Student: A tryptophan stands out in one helix of our target, a DUF1593 domain-containing protein from Bacteroidales.

The target sequence is: MKKVLFFFFFLTAWSLYSEAQVANEDKHRLIVTTDLGGTDPDDIQSMIHLLLCSNVIDIEGLISSQVWMDDPDKTAKISEVVEQFGEVLPRLNKHAEGDPSLNQLRAIIKRGQPSSNMTGVGQDKDSPGSELIISVVDKKKDQRPVWLAAWGGMNTIAQALWKVKHTRSEKDLKKFTAKIRIYDV

The binder is a nanobody that starts as: EVQLVESGGGLVQPGGSLRLSCAASGSISILNTMAWYRQAPGKGRELVAGIILNVEKNYADSVKGRFTISRDNAKNTLYLQMNSLRPEDTAVYYCAFEDFVAAGEDDFDYWGQGTLVTVSS

Structure prediction before any mutation:
Amino acid sequence: MKKVLFFFFFLTAWSLYSEAQVANEDKHRLIVTTDLGGTDPDDIQSMIHLLLCSNVIDIEGLISSQVWMDDPDKTAKISEVVEQFGEVLPRLNKHAEGDPSLNQLRAIIKRGQPSSNMTGVGQDKDSPGSELIISVVDKKKDQRPVWLAAWGGMNTIAQALWKVKHTRSEKDLKKFTAKIRIYDV
Amino acid sequence: EVQLVESGGGLVQPGGSLRLSCAASGSISILNTMAWYRQAPGKGRELVAGIILNVEKNYADSVKGRFTISRDNAKNTLYLQMNSLRPEDTAVYYCAFEDFVAAGEDDFDYWGQGTLVTVSS
Repeated sequence: MKKVLFFFFFLTAWSLYSEAQVANEDKHRLIVTTDLGGTDPDDIQSMIHLLLCSNVIDIEGLISSQVWMDDPDKTAKISEVVEQFGEVLPRLNKHAEGDPSLNQLRAIIKRGQPSSNMTGVGQDKDSPGSELIISVVDKKKDQRPVWLAAWGGMNTIAQALWKVKHTRSEKDLKKFTAKIRIYDV
Repeated sequence: EVQLVESGGGLVQPGGSLRLSCAASGSISILNTMAWYRQAPGKGRELVAGIILNVEKNYADSVKGRFTISRDNAKNTLYLQMNSLRPEDTAVYYCAFEDFVAAGEDDFDYWGQGTLVTVSS
């Protein structure tokens, strides 16, 4: 009886571990920076499509970046889309595994840089969004590349890199940048 | 290290055009920032245009709509197309390069020799 119970637990633990490892290793890690276009419906539609793919993509950041001087912060608009997605999430979980919880999605919505171009990047200009990029890339337990998709808001990515460059050795900067992939849309 | 070779400066009449080139050589990462600065006589050096992280273009307000920055990644060459030139565009134009990101003049470690642009009748 003891040998049978040990053998059963060993086989079940191995099977579950193997399936979890394969699923996690196949998913891309993604941070999106977006200006959300104010009234541009294409940006909102793109956000909805991204959230519908969240079972096959590890979405680790949704960052609102301003493109124009004095643009309003758009994190509230991102939050609105995420809350509407959360209303359908229980039905989606019946048909696909690996979807994030609504709390996980809420936690990755950050305000990025308030100013565009080089004038919005530099010393003392850290944002919650630029710090999120750094913390996501710095996760030692996850060695997969982090994709940074710029749907507008390249300035937030630039601030993250500016800070790493000015606070770390050249060797540690190279380690950081080797882990990122920048996708311009 | 990185070396920058500028070309394309010269004398031109108001309303004319010039194209500046800056060839970068050496150890160059894909993720870099290049920019054009200019310095008029008796003035400080000012940003004209830049390409941040090899993607995002920006321009000084004084040159928007007249100047176009571009880059050939295969040749690691930065270009500045200058149209509708004015006497106030007269300056020495410098190419600047930095690995990864640069936010202002002091962030650039690598500079060209400068090329003179003179706009006068």

How should I read the effects of mutating it?

Tutor: As predictions, since every structure and outcome here is computed and none has been checked by experiment. Each round mutates the parent sequence, meaning the best binder so far.

Student: Round 1 makes p.Val55Trp in CDR2 and p.Val101Tyr in CDR3. What do the valines touch, and what happens?

Tutor: The starting binder cannot be placed reliably, so their contacts are unknown. Predicted binding is reduced. The variant has no dependable pose either, leaving the loss unexplained, and both valines stay.

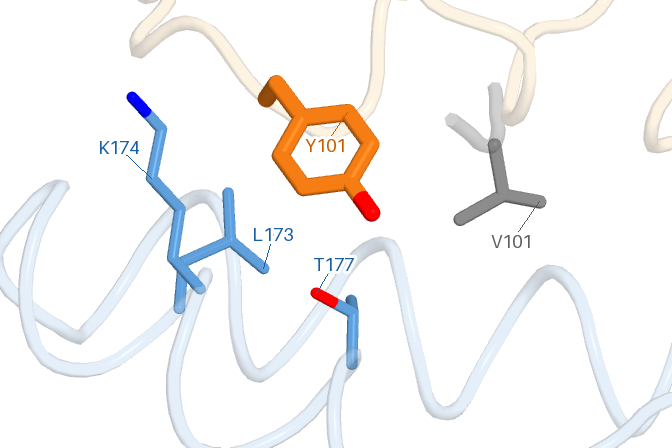
The p.Val101Tyr site near target Leu173, Lys174 and Thr177, with the old binder laid onto the new pose, the old side chain gray, the new one orange and target residues blue. Each close-up shows one of several predicted models, with close polar atoms joined by dashes; the description keeps to bonds found in a majority of the models.

Student: Round 2 makes p.Leu53Met and p.Asn54Ser in CDR2, again with no known contacts beforehand. What follows?

Tutor: A large predicted gain, and this becomes the parent sequence. Binder Met53 rests against target Met154, Ala158 and Leu161, while Ser54 finds no lasting partner. A flexible nonpolar chain plausibly suits that hydrophobic helix face, but either mutation could be responsible.

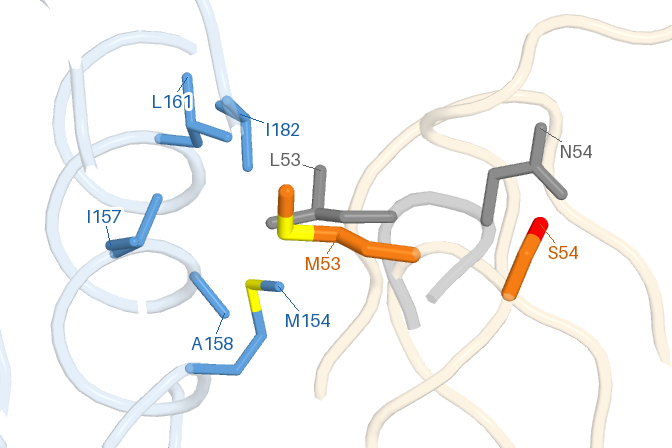
Mutations p.Leu53Met and p.Asn54Ser with target Met154, Ala158 and Leu161.

Student: What about p.Leu31Ile in CDR1 and p.Glu56Gly in CDR2, in round 3?

Tutor: Binder Leu31 grazes target Leu161 and Ile182, and Glu56 lies against target Met154 and Asn155. The modelled interaction gets much weaker, so both are dropped. No reliable pose remains. Glycine may loosen the loop, or isoleucine's branching may fit poorly.

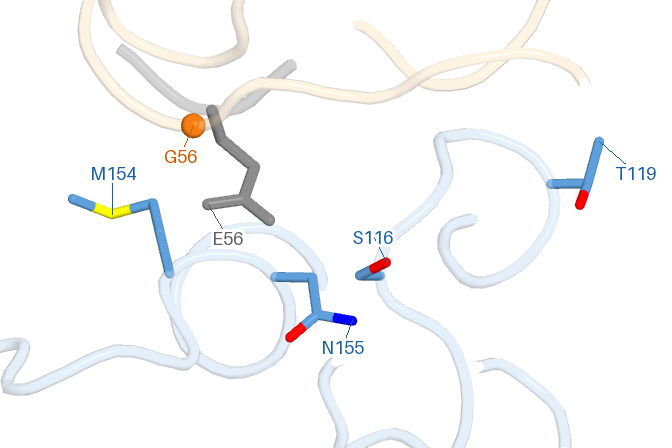
Mutation p.Glu56Gly with target Ser116, Met154 and Asn155.

Student: Round 4 combines p.Met53Leu with p.Glu98Ser in CDR3. How does it fare?

Tutor: Binder Met53 covers the helix face, and Glu98 forms a salt bridge with target Lys165. Predicted binding is greatly reduced, and the parent sequence stays. Leu53 keeps methionine's partners, but Ser98 only brushes Lys165, and binder Lys64 leaves target Asn117. Those losses may matter, though new hydrogen bonds appear elsewhere and the cause is unclear.

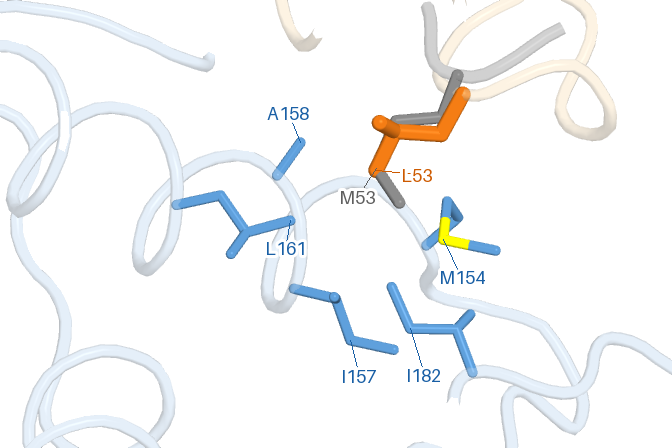
Mutation p.Met53Leu with target Met154, Ala158 and Leu161.

Student: And round 5, with p.Glu56Asp and p.Glu98Phe?

Tutor: Binder Glu56 meets target Met154 and Asn155, while Glu98 pairs with target Lys165. This is a large predicted loss, and neither is kept. The binder no longer settles convincingly, perhaps because aspartate reaches less far or phenylalanine crowds a polar spot.

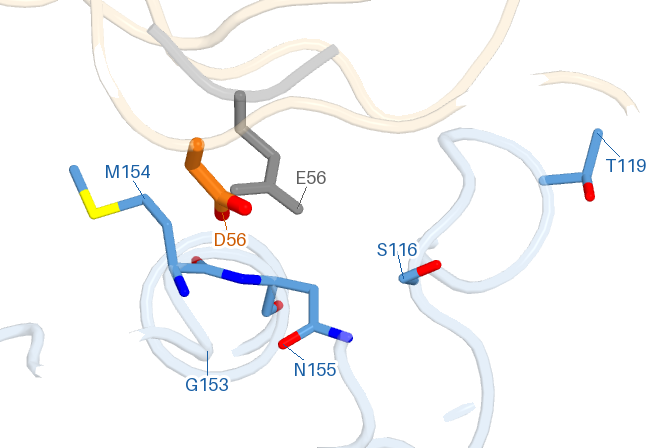
Mutation p.Glu56Asp with target Ser116, Met154 and Asn155.

Student: Round 6 puts p.Ala102Leu and p.Asp107Glu into CDR3. What is the result?

Tutor: Binder Ala102 skims target Trp162, and Asp107 hydrogen-bonds to target Trp162 and His166. The pair is predicted to weaken binding sharply and is discarded. There is no trustworthy pose to inspect. Leucine may be too bulky here, but its effect is not isolated.

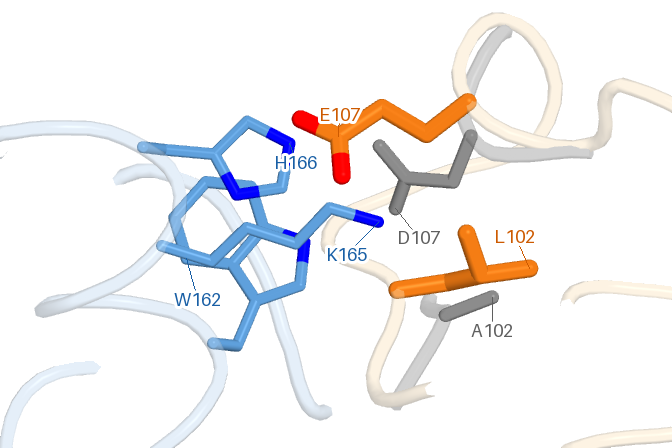
Mutations p.Asp107Glu and p.Ala102Leu, laid onto the earlier pose, with target Trp162, Lys165 and His166.

Student: Round 7 makes p.Ala103Pro alone. What does it do?

Tutor: Binder Ala103, in CDR3, sits against target Val121 and Trp162. The modelled interaction gets far weaker, so alanine stays. The placement becomes uncertain. Proline restricts the backbone, which this parent sequence may not accommodate.

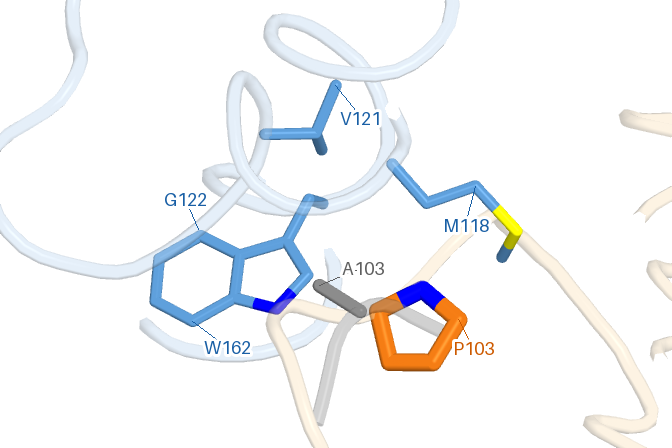
Mutation p.Ala103Pro with target Met118, Val121 and Trp162.

Student: Round 8 brings p.Lys57Leu in CDR2, with p.Glu98Gln and p.Asp107Glu. How do they compare?

Tutor: Binder Lys57 grazes target Ser116, Glu98 has its salt bridge, and Asp107 bonds to target Trp162 and His166. Predicted binding is improved, and all three carry forward. Leu57 lightly meets the target loop from Ser116 to Met118, Gln98 only brushes Lys165, and Glu107 keeps the Trp162 bond. Binder Ile52 and Asn58 now press on target Met118, and Leu31 on target Leu161. That packing may explain the gain, and the salt bridge is evidently dispensable here.

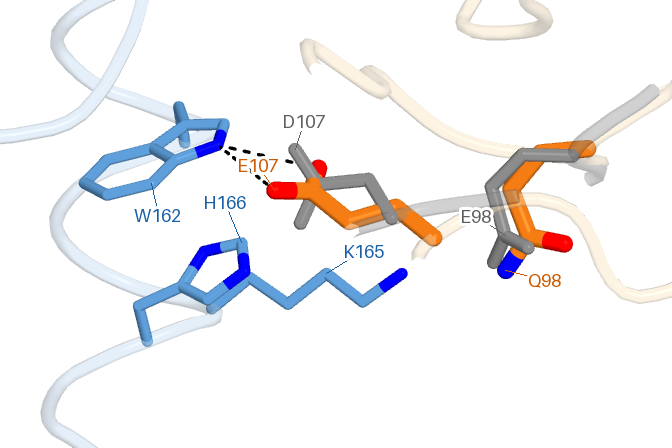
Mutations p.Asp107Glu and p.Glu98Gln with target Trp162, Lys165 and His166.

Student: What comes of round 9, with p.Thr33Tyr in CDR1 and p.Gly50Tyr and p.Leu57Gln in CDR2?

Tutor: Binder Thr33 has no stable partner, Gly50 just reaches target Met118, and Leu57 skims the same target loop. The predicted loss is large, so none is retained. The variant has no clear placement. Two big rings replacing small residues may crowd the binder's loops.

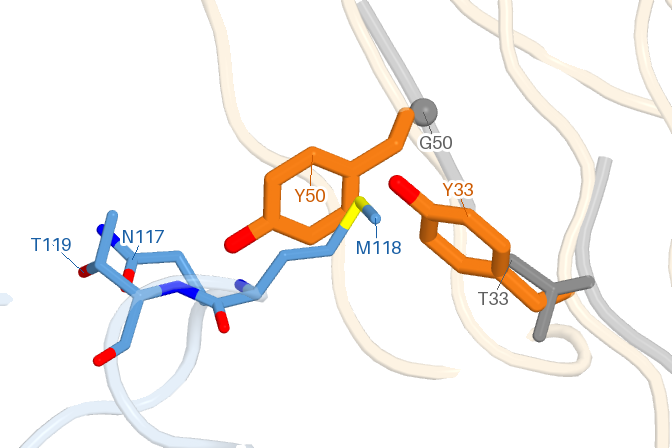
Mutations p.Gly50Tyr and p.Thr33Tyr, laid onto the earlier pose, with target Asn117, Met118 and Thr119.

Student: Round 10 makes p.Ile52Phe in CDR2, where isoleucine leans on target Met118. What changes?

Tutor: The modelled interaction gets stronger, giving a new parent sequence. Binder Phe52 spans target Met118, Met154 and Ala158, probably filling the space between loop and helix better. Binder Met53 gives up target Ala158 and Leu161, while Ser54 gains a hydrogen bond to target Asp184. As the only mutation, phenylalanine earns the credit.

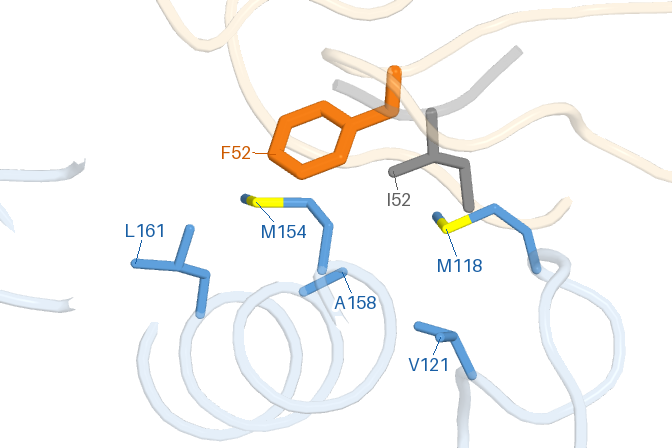
Mutation p.Ile52Phe with target Met118, Met154 and Ala158.

Student: Round 11 pairs p.Leu57Pro with p.Ala103Pro. How does that go?

Tutor: By now binder Leu57 rests on target Met118, and Ala103 on target Val121. The pair is predicted to strengthen binding, and both join the parent sequence. Pro103 lies against Val121 and Trp162. Pro57 has no steady contact, but its neighbours Glu56 and Asn58 engage target Ser116 and Asn117, and binder Met53 reaches target Asp184. The prolines may hold the loops in useful shapes. Given round 7, the effect of Pro103 seems to depend on the surrounding sequence.

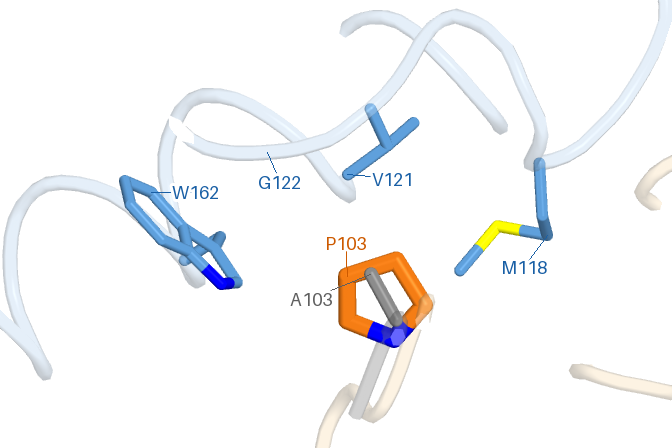
Mutation p.Ala103Pro with target Val121, Gly122 and Trp162.

Student: What does p.Met53Leu do by itself in round 12?

Tutor: Binder Met53 currently touches target Met154 and Asp184. Predicted binding is essentially unchanged, so methionine stays. Leu53 keeps only Met154, which binder Phe52 loses, while Pro103 picks up target Met118. The position appears tolerant in this setting.

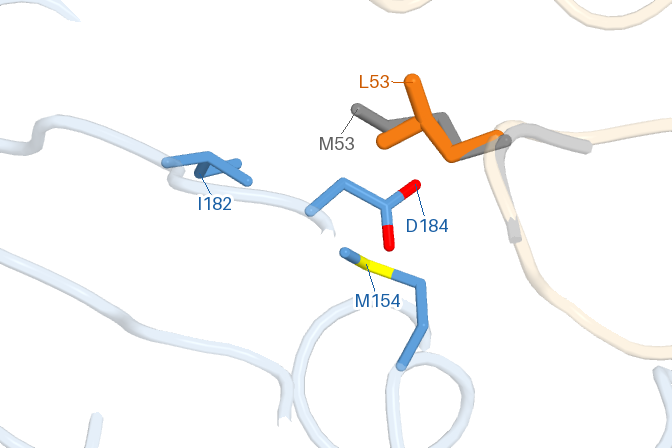
Mutation p.Met53Leu with target Met154, Ile182 and Asp184.

Student: And p.Val101Lys in round 13?

Tutor: Binder Val101 nestles among target Ala158, Leu161 and Trp162. Predicted binding is greatly reduced, and valine is kept. No credible pose emerges, probably because a long, charged side chain is costly to bury in a small hydrophobic hollow.

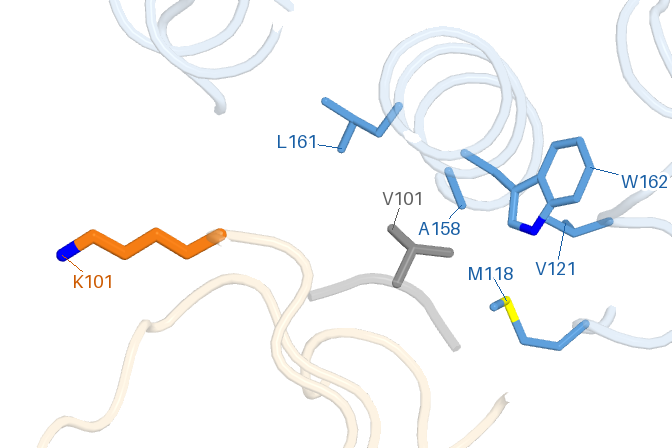
Mutation p.Val101Lys, laid onto the earlier pose, with target Ala158, Leu161 and Trp162.

Student: Round 14 makes p.Leu31Pro and, in CDR3, p.Phe100Leu. What is predicted?

Tutor: Binder Leu31 contacts target Leu161, and Phe100 spreads across target Leu161, Lys165, Leu173 and Thr177. A large predicted loss leaves the parent sequence in place. Pro31 reaches Leu161 and Ile182, but Leu100 retains only Thr177, and binder Glu107 loses its bonds to target Trp162 and His166. Losing the broad ring is a likely cause, though proline may contribute.

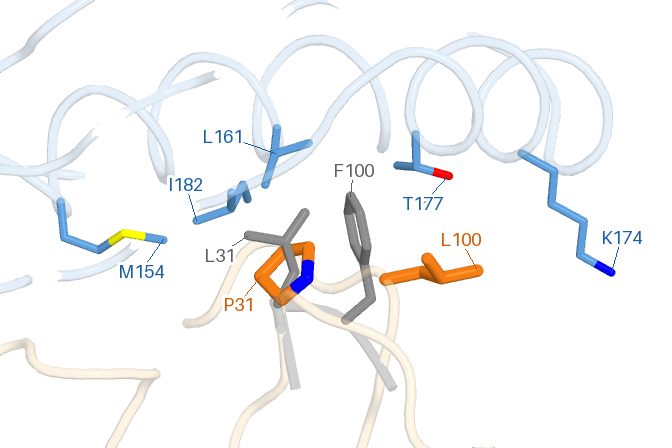
Mutations p.Phe100Leu and p.Leu31Pro with target Leu161, Thr177 and Ile182, the old binder laid onto the new pose.

Student: Round 15 combines p.Phe100Leu with p.Val101Phe. Where does that lead?

Tutor: Binder Phe100 and Val101 share target Leu161, the first extending toward Leu173 and the second toward Trp162. The modelled interaction gets much weaker, and both are rejected. The binder cannot be positioned with confidence. Leucine may underfill one site while phenylalanine overfills the other.

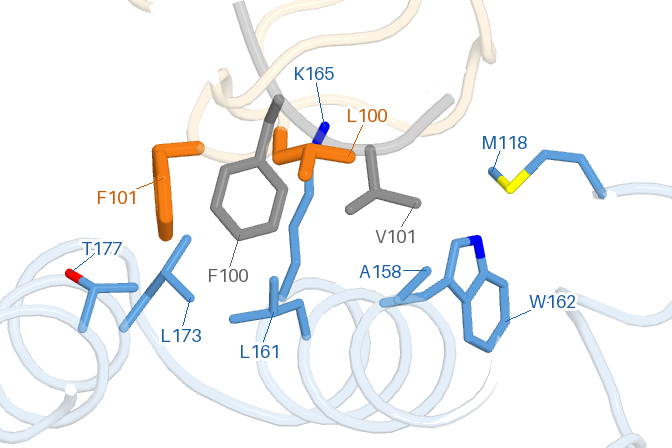
Mutations p.Val101Phe and p.Phe100Leu, laid onto the earlier pose, with target Leu161, Trp162 and Leu173.

Student: How about round 16, with p.Met53Arg, p.Glu56Thr and p.Phe100Trp?

Tutor: Binder Met53 meets target Met154 and Asp184, Glu56 bonds to target Ser116, and Phe100 fills its patch beside Leu161. Predicted binding is about the same, so the parent sequence stands. Arg53 adds a salt bridge to Asp184, and Thr56 a backbone hydrogen bond with Ser116. Trp100 keeps the ring's partners and bonds to the Leu161 backbone. The new polar contacts may only repay the cost of shedding water, or opposing effects may cancel.

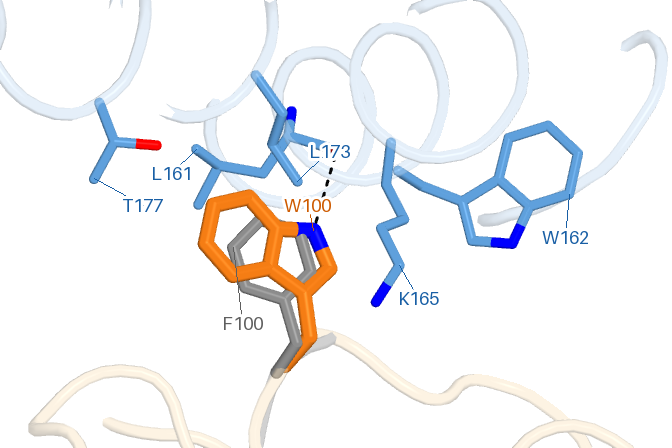
Mutation p.Phe100Trp with target Leu161, Lys165, Leu173 and Thr177.

Student: Round 17 makes p.Phe100Gln and p.Glu107Leu. What happens?

Tutor: Binder Phe100 covers target Leu161, Lys165, Leu173 and Thr177, and Glu107 bonds to target Trp162 and His166. The pair is predicted to weaken binding greatly and is dropped. The pose shifts, Gln100 hydrogen-bonds to Thr177, and Leu107 has no lasting partner. Binder Leu31 also leaves Leu161, and Met53 and Ser54 lose contacts with target Asp184. Each mutation probably mismatches its site, one too polar and the other unable to hydrogen-bond.

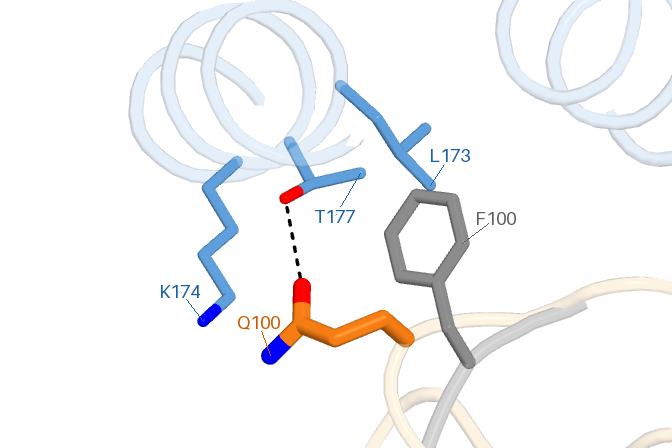
Mutation p.Phe100Gln with target Leu173, Lys174 and Thr177, the old binder laid onto the new pose.

Student: Which design is best overall?

Tutor: The one from round 11, a large predicted gain over the start, with a confidently modelled interface. It carries p.Ile52Phe, p.Leu53Met, p.Asn54Ser, p.Lys57Pro, p.Glu98Gln, p.Ala103Pro and p.Asp107Glu.

Its sequence is: EVQLVESGGGLVQPGGSLRLSCAASGSISILNTMAWYRQAPGKGRELVAGIFMSVEPNYADSVKGRFTISRDNAKNTLYLQMNSLRPEDTAVYYCAFQDFVAPGEDEFDYWGQGTLVTVSS

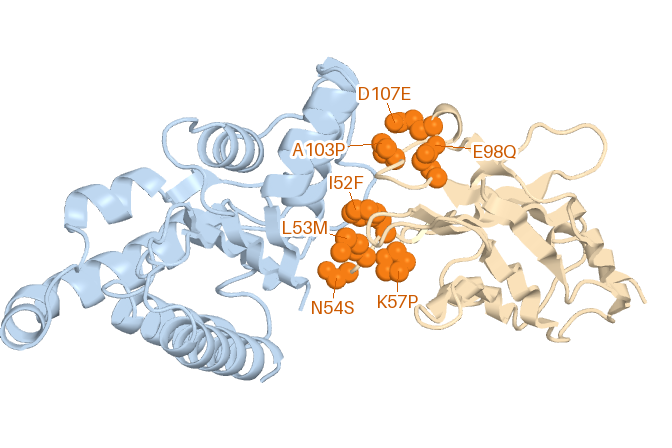
The whole final complex, with the target pale blue, the binder pale orange and side chains that differ from the start as orange spheres.

Student: So what does this target want from a binder?

Tutor: The predictions favor hydrophobic cover over target Met118, Met154, Ala158, Leu161 and Trp162. On the binder, that means phenylalanine at 52, compact valine at 101 and a broad aromatic ring at 100, supported by Leu31, Val55 and, in this background, Pro103.

Around that core, they favor hydrogen-bonding side chains: binder Ser54 to target Asp184, Glu56 to target Ser116, and Glu107 to target Trp162 and His166. Binder position 53 has some latitude once the rest is in place.

They disfavor lysine at binder position 101. Large rings at 33, 50 or 101, a nonaromatic residue at 100, glycine or aspartate at 56, and leucine at 102 or 107 also look risky, although those appear only alongside other mutations.